The target is region 4 of Sigma-70 from Blautia sp. KLE 1732.

Target sequence: MVEEERNETLYKAVGSLPEIQRRRFLLYYEHDFNFYQIAAMEHCTASAIQKSVAIAKEKVKAEMRKYLQP

Starting antibody Fv, with heavy (HC) and light (LC) chains each numbered sequentially: VH: QVQLVQSGAEVKKPGSSVKVSCKASGYDFATYFMHWVRQAPGQGLEWMGWILPIFDKTQYNEKFKGRVTITADKSTSTAYMELSSLRSEDTAVYYCARGFQSLDYWGQGTTVTVSS VL: DIQMTQSPSSLSASVGDRVTITCKASQNIYFALAWYQQKPGKAPKSLISSFNILQSGVPSRFSGSGSGTDFTLTISSLQPEDFATYFCQQNRRLIYTFGQGTKVEIK

The predicted pose of the binder on its target:
């Protein structure tokens, strides 16, 4: 799979996330915010953000398996 | 409710600077991105930059780097945009707007007129 | 730099018409697209985020579609209050770029 197709698949999977999880995922993985910064922005704990991002990551991985597996 | 209230209209001479304010209410000012967007008469929207006040982090449209400074005062929930070395082409309505994946709340706009 | 090109620049339509506005990005922006409506003398209003998520209070006759570089705003049955200028906007990497706008006028 070419890098461009993999990136398209990745961002399509990210687009399918619930809005709050998508925001957290993008802040963490694309925009280099850490869990403490995101927690400060959302008035919650870093542990809660870490858990939410982990759930979002698993959803993204599951969606990517659909597109990448024939 | 979320409100963004901007300072009044300005008339400026070429080469001077303008500083527009945007006072926010109805939400936690520090934790949301605040943007500045301008619109010249009869023209489209042009993004200038944003600030995230909690971290004093900014991003600018490359077109305006060197001439624009975006700041925020968390104690007054007020964002500022200063544009220097004004030219006639800078005549526009300047908006503040809050948002991340879209700009969901907008100020009323501030008209800046640059004329000799 | 990502450029956004809207088409058409303007159109004339009647109440009840189906209106389609397109927006093309100079490179892949995936889902990172929003649509705005602006009436004369007013600030823009957000209609759609993430290319197809309708904002609160926006009538269901508005919809967004597309992917990658090509996106469409559709108004299924034009109403009198829909005569306005529409803008698309990309937000990849927290850099925001608007299209030139599409003016929808009464025929």
């Amino acid at each position: 799979m070419v890098e461009e197709e993999r990136n398209e698949t990745l961002y399509k999977a990210v687009g399918s996330l619930p809005e709050i999880q998508r925001r957290r995922f993008l802040l963490y993985y694309e925009h280099d915010f850490n869990f403490y910064q995101i927690a400060a922005m959302e008035h919650c704990t870093a542990s809660a953000i870490q858990k939410s991002v982990a759930i979002a990551k698993e959803k993204v991985k599951a969606e990517m398996r659909k597109y990448l597996q024939p | 409710q979320v409100q963004l209230v901007q300072s009044g209209a300005e008339v400026k001479k070429p080469g001077s600077s303008v500083k527009v304010s945007c006072k926010a209410s109805g939400y936690d000012f520090a934790t949301y991105f605040m943007h500045w967007v301008r619109q010249a008469p009869g023209q489209g929207l042009e993004w200038m930059g944003w600030i995230l006040p909690i971290f004093d982090k900014t991003q600018y449209n490359e077109k305006f780097k060197g001439r624009v400074t975006i700041t925020a005062d968390k104690s007054t929930s007020t964002a500022y945009m200063e544009l220097s070395s004004l030219r006639s082409e800078d005549t526009a309505v300047y908006y503040c707007a809050r948002g991340f994946q879209s700009l969901d709340y907008w100020g009323q706009g501030t008209t800046v007129t640059v004329s000799s | 730099d990502i450029q956004m090109t809207q088409s058409p620049s303007s159109l004339s339509a009647s109440v009840g018409d189906r209106v389609t506005i397109t927006c093309k990005a100079s490179q892949n922006i995936y889902f990172a697209l929003a649509w705005y409506q602006q009436k004369p003398g007013k600030a823009p209003k957000s209609l759609i985020s993430s290319f197809n998520i309708l904002q609160s209070g926006v009538p269901s006759r508005f919809s967004g579609s597309g992917s990658g570089t090509d996106f469409t705003l559709t108004i299924s049955s034009l109403q009198p209050e829909d005569f306005a200028t529409y803008f698309c906007q990309q937000n990849r990497r927290l850099i925001y770029t608007f299209g030139q706008g599409t003016k929808v006028e009464i025929k």

All structures and binding outcomes here are computed rather than measured.

With HC L52D + HC F100V + LC N28S in place, the target is predicted to be engaged far worse than by the starting design, our baseline. Originally, HC L52 rests against target F33 and M41, HC F100 against target R23, L27 and H31, and LC N28 hydrogen-bonds to target E8. The variant cannot be placed reliably, but a charge beside greasy side chains and a shrunken residue at HC 100 are plausible liabilities.

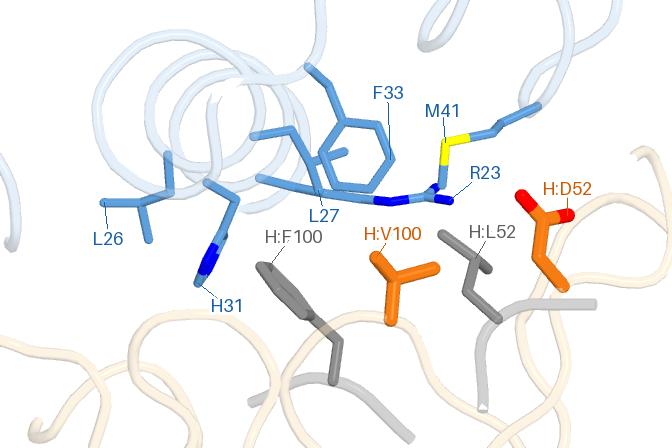
HC F100V and HC L52D near target R23, L27, H31, F33 and M41, with old side chains gray, new ones orange and target residues blue. Only one of the repeated predictions is pictured each time, with dashes for its possible hydrogen bonds; the discussion ignores those that don't recur across predictions.

In the event of HC T31W + HC L52I + LC Y30L + LC L94N, affinity will probably fall sharply. In the baseline, HC T31 and L52 share target M41, LC Y30 lies along target N7, E8 and Y11, and LC L94 meets target H31. No dependable complex emerges. Tryptophan's bulk or isoleucine's branching may disturb the fit around target M41.

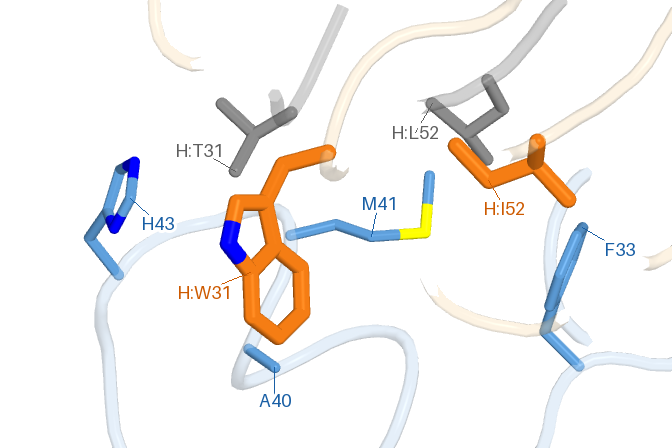
HC T31W and HC L52I beside target F33, A40, M41 and H43.

The HC D28T + LC I29S + LC L94F variant, modelled with the target, seems no different as a binder. LC F94 reaches target L26 as well as H31, and LC R92 gains target Y11. However, HC 28 gives up its hydrogen bond to target H43, HC F100 leaves target H31, and the salt bridge from LC R92 to target E30 disappears. Gains and losses may cancel, while LC 29 stays out of contact.

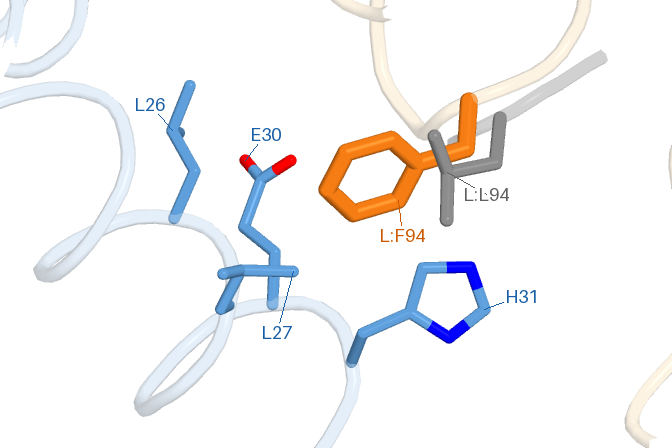
LC L94F with target L26, L27, E30 and H31.

With HC D28Y + HC F33L + HC F100V in place, predicted engagement is worse than the baseline's. Both phenylalanines originally press against target L27, so smaller replacements could leave it poorly covered. Tyrosine also removes the carboxylate that bonds to target H43. The variant's own contacts are too uncertain to read.

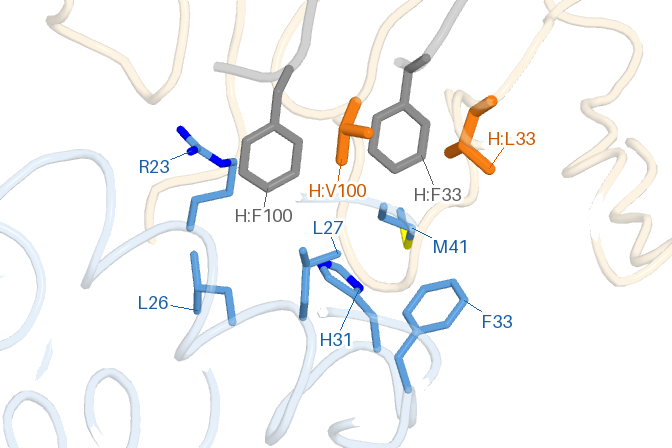
HC F100V and HC F33L around target R23, L27, H31 and F33.

Given HC F55L + HC F100Y + LC R93I, affinity will probably stay put. HC L55 keeps target F33 and Q37 but loses M41, and HC Y100 retains only target R23. HC T31 picks up target H43, and LC 93 remains peripheral. In this combination, somewhat lighter packing appears tolerable.

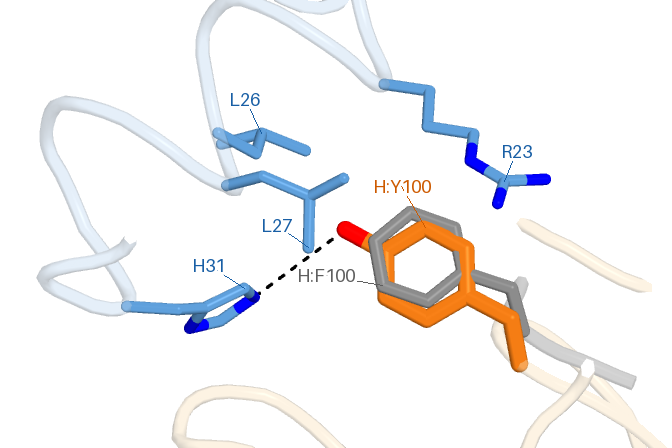
HC F100Y with target R23, L26, L27 and H31.

The HC K57R + LC Y30I + LC S50G + LC L94M variant is modelled as binding about as well as the baseline. HC R57 still lies against target F33 and adds a hydrogen bond to the backbone of target H31. This may offset two losses: LC I30 keeps only target Y11, and LC G50 lacks the hydroxyl that bonded to target R22. LC M94 meets target H31 as leucine did.

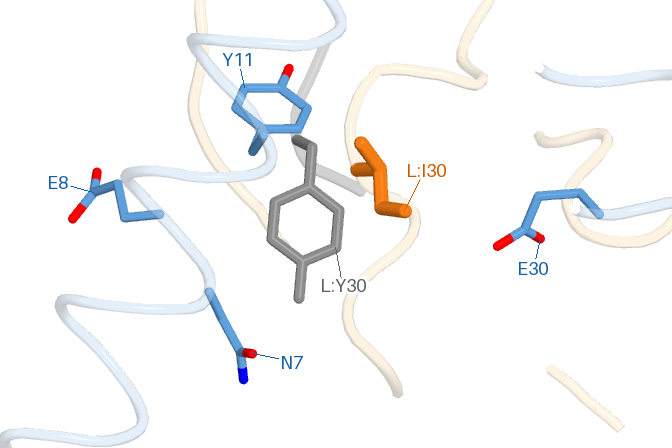
LC Y30I near target N7, E8, Y11 and E30.

With HC F33R + HC F55Y + LC Y30V + LC F31L in place, the model engages the target far worse, and no pose is trustworthy. Baseline LC F31 spans target Y11, V14, G15, R22 and L26, a broad surface that leucine may not cover, especially with its neighbour cut down to valine. HC F33R introduces a charge where a ring met target L27, and HC F55Y adds a hydroxyl near target F33 and M41.

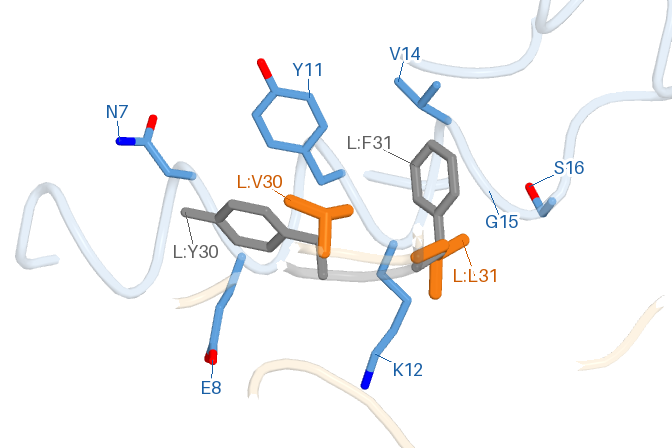
LC F31L and LC Y30V, laid onto the baseline pose near target N7, E8, Y11, V14 and G15.

In the event of LC Y30R + LC R93Y + LC L94N, affinity will probably hold steady. LC R30 keeps target Y11 and forms a salt bridge to target E30, but LC R92 loses its own, so the bridge merely changes hands. LC N94 adds a hydrogen bond to target H31, while LC Y93 makes no lasting contact. Small HC gains, including target A40 and M41, accompany the retreat of LC F31 from target G15 and R22.

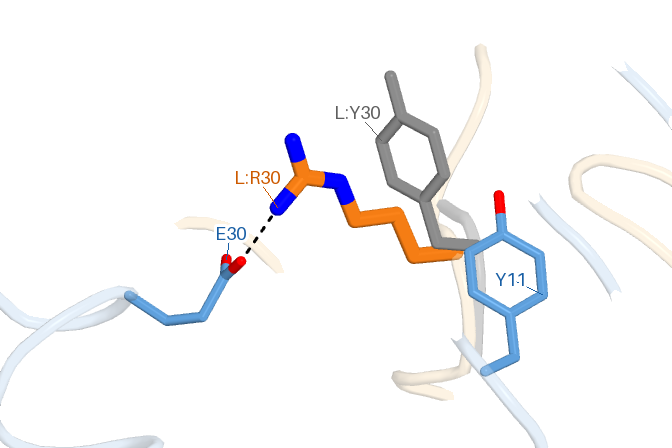
LC Y30R with target Y11 and E30, the baseline laid onto the variant's pose.

The HC F33M + HC L52H + HC F100Y + LC F31Y variant appears in the model to be a far weaker binder, with no settled placement. Four hydrophobic contact residues change together. Since HC Y100 has already been tolerated, suspicion falls more on the lost ring over target L27, the polar histidine beside target F33 and M41, or the added hydroxyl at LC 31.

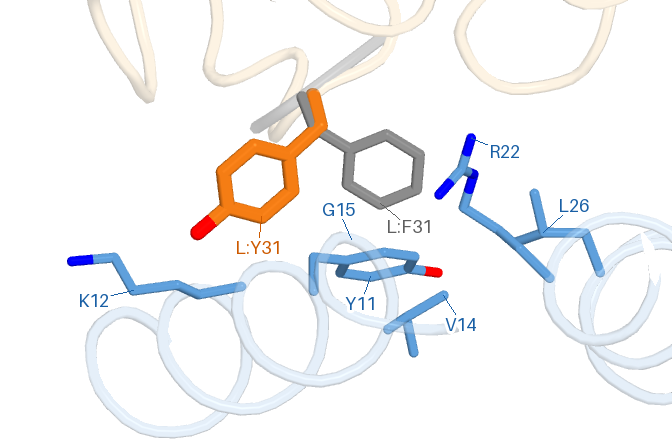
LC F31Y, laid onto the baseline pose near target Y11, V14, G15, R22 and L26.

With HC F100Y + LC N28S + LC Y30N + LC L94N in place, the target is predicted to be engaged better. LC S28 preserves the hydrogen bond to target E8, and LC N30 adds another while lying against target Y11 and K12. Target H31 loses HC 100, now touching only target R23, but gains packing from HC F33 and W50 and hydrogen bonds from LC N94 and, through its backbone, HC K57. These additions may outweigh the lost bridge between LC R92 and target E30, although no single mutation can be credited. This variant becomes the baseline.

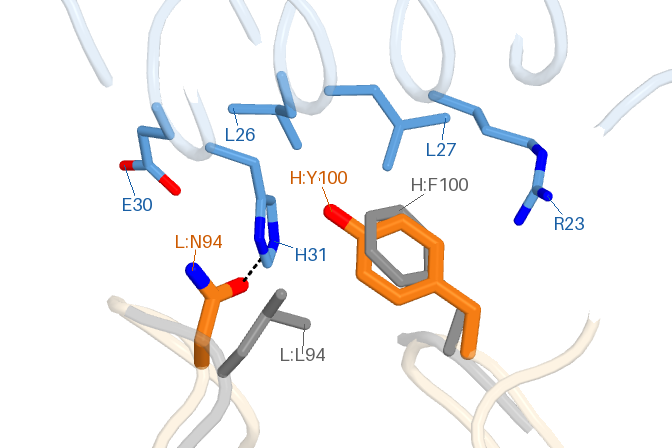
HC F100Y and LC L94N with target R23, L27, E30 and H31.

Given HC K57L + LC S28N + LC N30Y, affinity will probably drop steeply. HC L57 still meets target F33 but cannot donate the hydrogen bond to the backbone of target H31. LC Y30 covers target E8 and Y11, yet E8 loses its hydrogen bonds from LC 28 and 30 and a salt bridge from LC R92. Losing polar contacts at both sites is a likely explanation.

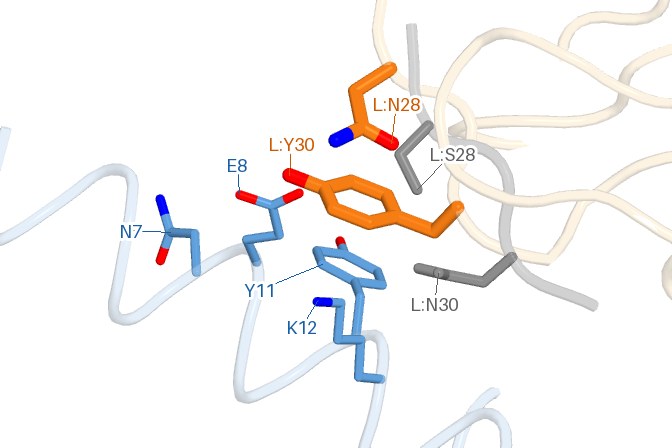
LC N30Y and LC S28N beside target N7, E8, Y11 and K12.

The HC Y32D + LC R92K + LC R93D + LC N94F variant is seemingly a far weaker binder, and its modelled pose is unreliable. Baseline LC R92 pairs with target E8 and rests on target Y11, which lysine may not reproduce. Aspartate at LC 93 could repel target E30, and phenylalanine cannot make the hydrogen bond from LC N94 to target H31. HC Y32 has no regular contact to lose.

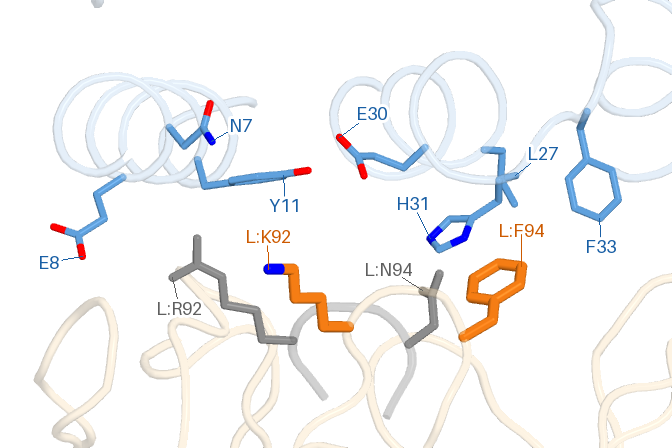
LC N94F and LC R92K near target E8, Y11, E30 and H31.

With HC T31A + LC S28N + LC F31Y + LC N94S in place, predicted engagement is worse and the antibody shifts. HC A31 keeps target M41 and gains a backbone bond to target R23, while LC 28 switches from target E8 to Y11. LC Y31 loses target G15 and R22, and LC S50 also releases R22. LC S94 still bonds to target H31, but packing there thins and the HC K57 bond disappears. New HC contacts with target R23, L26 and M41 apparently do not compensate.

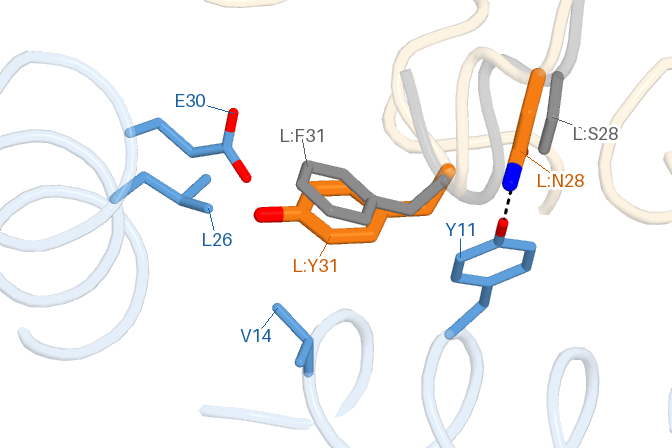
LC F31Y and LC S28N with target Y11, V14, L26 and E30, the baseline laid onto the variant's pose.

In the event of HC Y32D + LC N30Y + LC N52F, affinity will probably increase. The pose shifts, and the restored LC Y30 stretches along target E4, N7, E8 and Y11, hydrogen-bonding to the first two. LC S28 also bonds to target E4. Target H31 trades its contacts with HC F33, W50 and K57 for a hydrogen bond from HC Y100, and HC F33 now meets target F33. HC D32 only grazes target R23 and LC F52 makes no lasting contact, so any contribution from them is probably indirect. LC N30Y and HC Y32D each appeared earlier in much poorer variants, so context seems to matter. All three mutations pass into the new baseline.

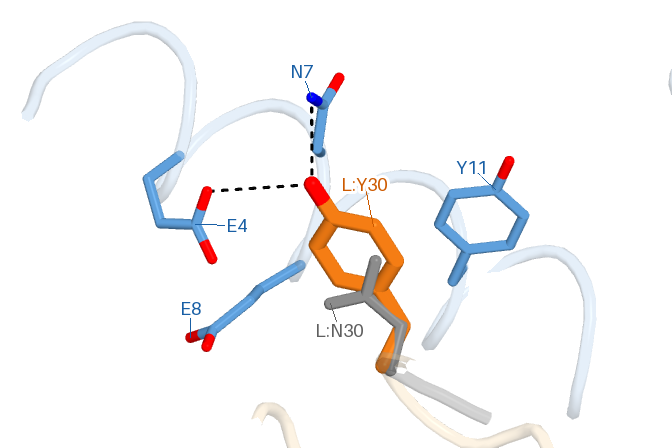
LC N30Y along target E4, N7, E8 and Y11, the preceding baseline laid onto the variant's pose.

The HC T31F + LC Y30N + LC I53W variant, modelled in complex, looks like a far weaker binder. HC F31 extends from target M41 to A40 and H43, and LC W53 settles against target R22, but HC I54 loses target A40. LC N30 retains only target N7 and Y11, and the bonds from LC S28 to target E4 and LC R92 to target Y11 vanish. The added rings apparently cannot repay the loosened grip on this helix.

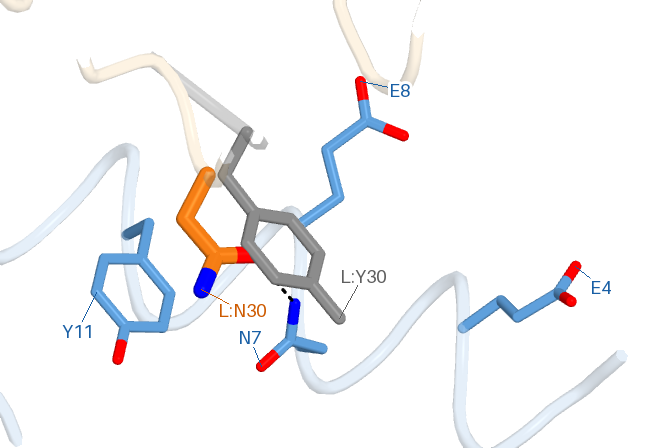
LC Y30N beside target E4, N7, E8 and Y11.

With HC T31Y + HC Y100L + LC Y30H + LC F31W in place, the target is predicted to be engaged far worse. HC Y31 spreads onto target A40 and H43, perhaps crowding out HC I54 and D28, which lose those contacts. HC L100 gives up target R23 and the hydrogen bond to target H31. LC H30 and W31 hold only target Y11, and LC S28 releases target E4. New bonds to target R22, R23 and H31 do not appear to make up the difference.

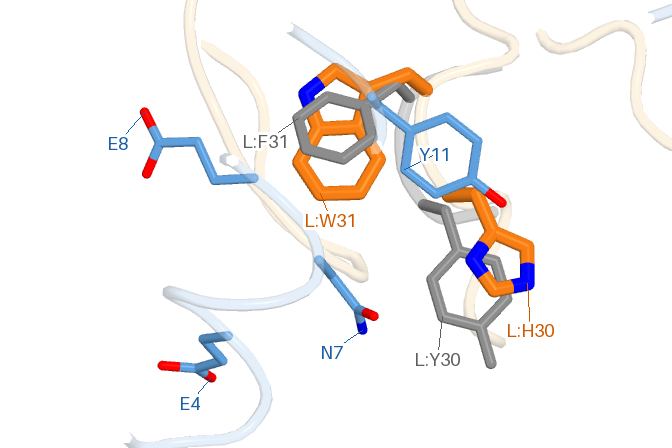
LC F31W and LC Y30H with target E4, N7, E8 and Y11, the baseline laid onto the variant's pose.

The best design overall carries HC Y32D + HC F100Y + LC N28S + LC N52F + LC L94N. It is predicted to bind far better than the start, with moderate confidence in the interface.

Final sequence: VH: QVQLVQSGAEVKKPGSSVKVSCKASGYDFATDFMHWVRQAPGQGLEWMGWILPIFDKTQYNEKFKGRVTITADKSTSTAYMELSSLRSEDTAVYYCARGYQSLDYWGQGTTVTVSS VL: DIQMTQSPSSLSASVGDRVTITCKASQSIYFALAWYQQKPGKAPKSLISSFFILQSGVPSRFSGSGSGTDFTLTISSLQPEDFATYFCQQNRRNIYTFGQGTKVEIK

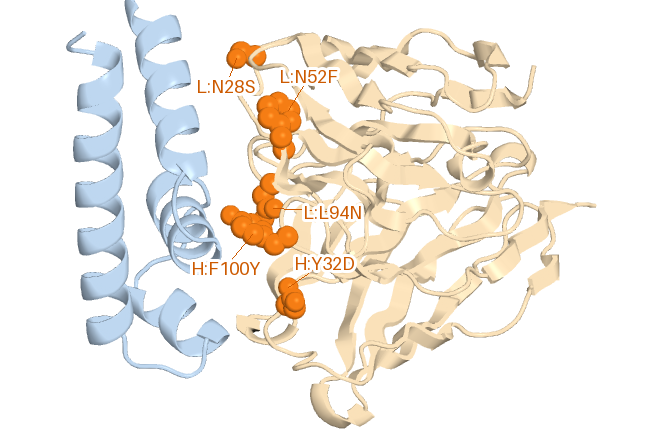
The final complex, with the target pale blue, the binder pale orange and side chains differing from the start as orange spheres.

The predictions favor hydrophobic cover over target L27, F33, A40 and M41, supplied by HC F33, L52, I54 and F55, with a compact HC T31 alongside and HC D28 bonding to target H43. At target H31 they favor packing combined with hydrogen bonding, here from HC Y100 and LC N94. Along the helix from target E4 to G15, they favor polar groups at LC S28 and Y30, aromatic cover from LC Y30, F31 and F51, and LC R92 linking target Y11 and E30.

The changes to avoid, on these predictions, are large rings at HC 31, aliphatic residues at HC 100, and replacements of HC F33, HC L52 or LC F31. Every variant containing one fares worse, though always alongside other mutations, so these cautions remain inferences.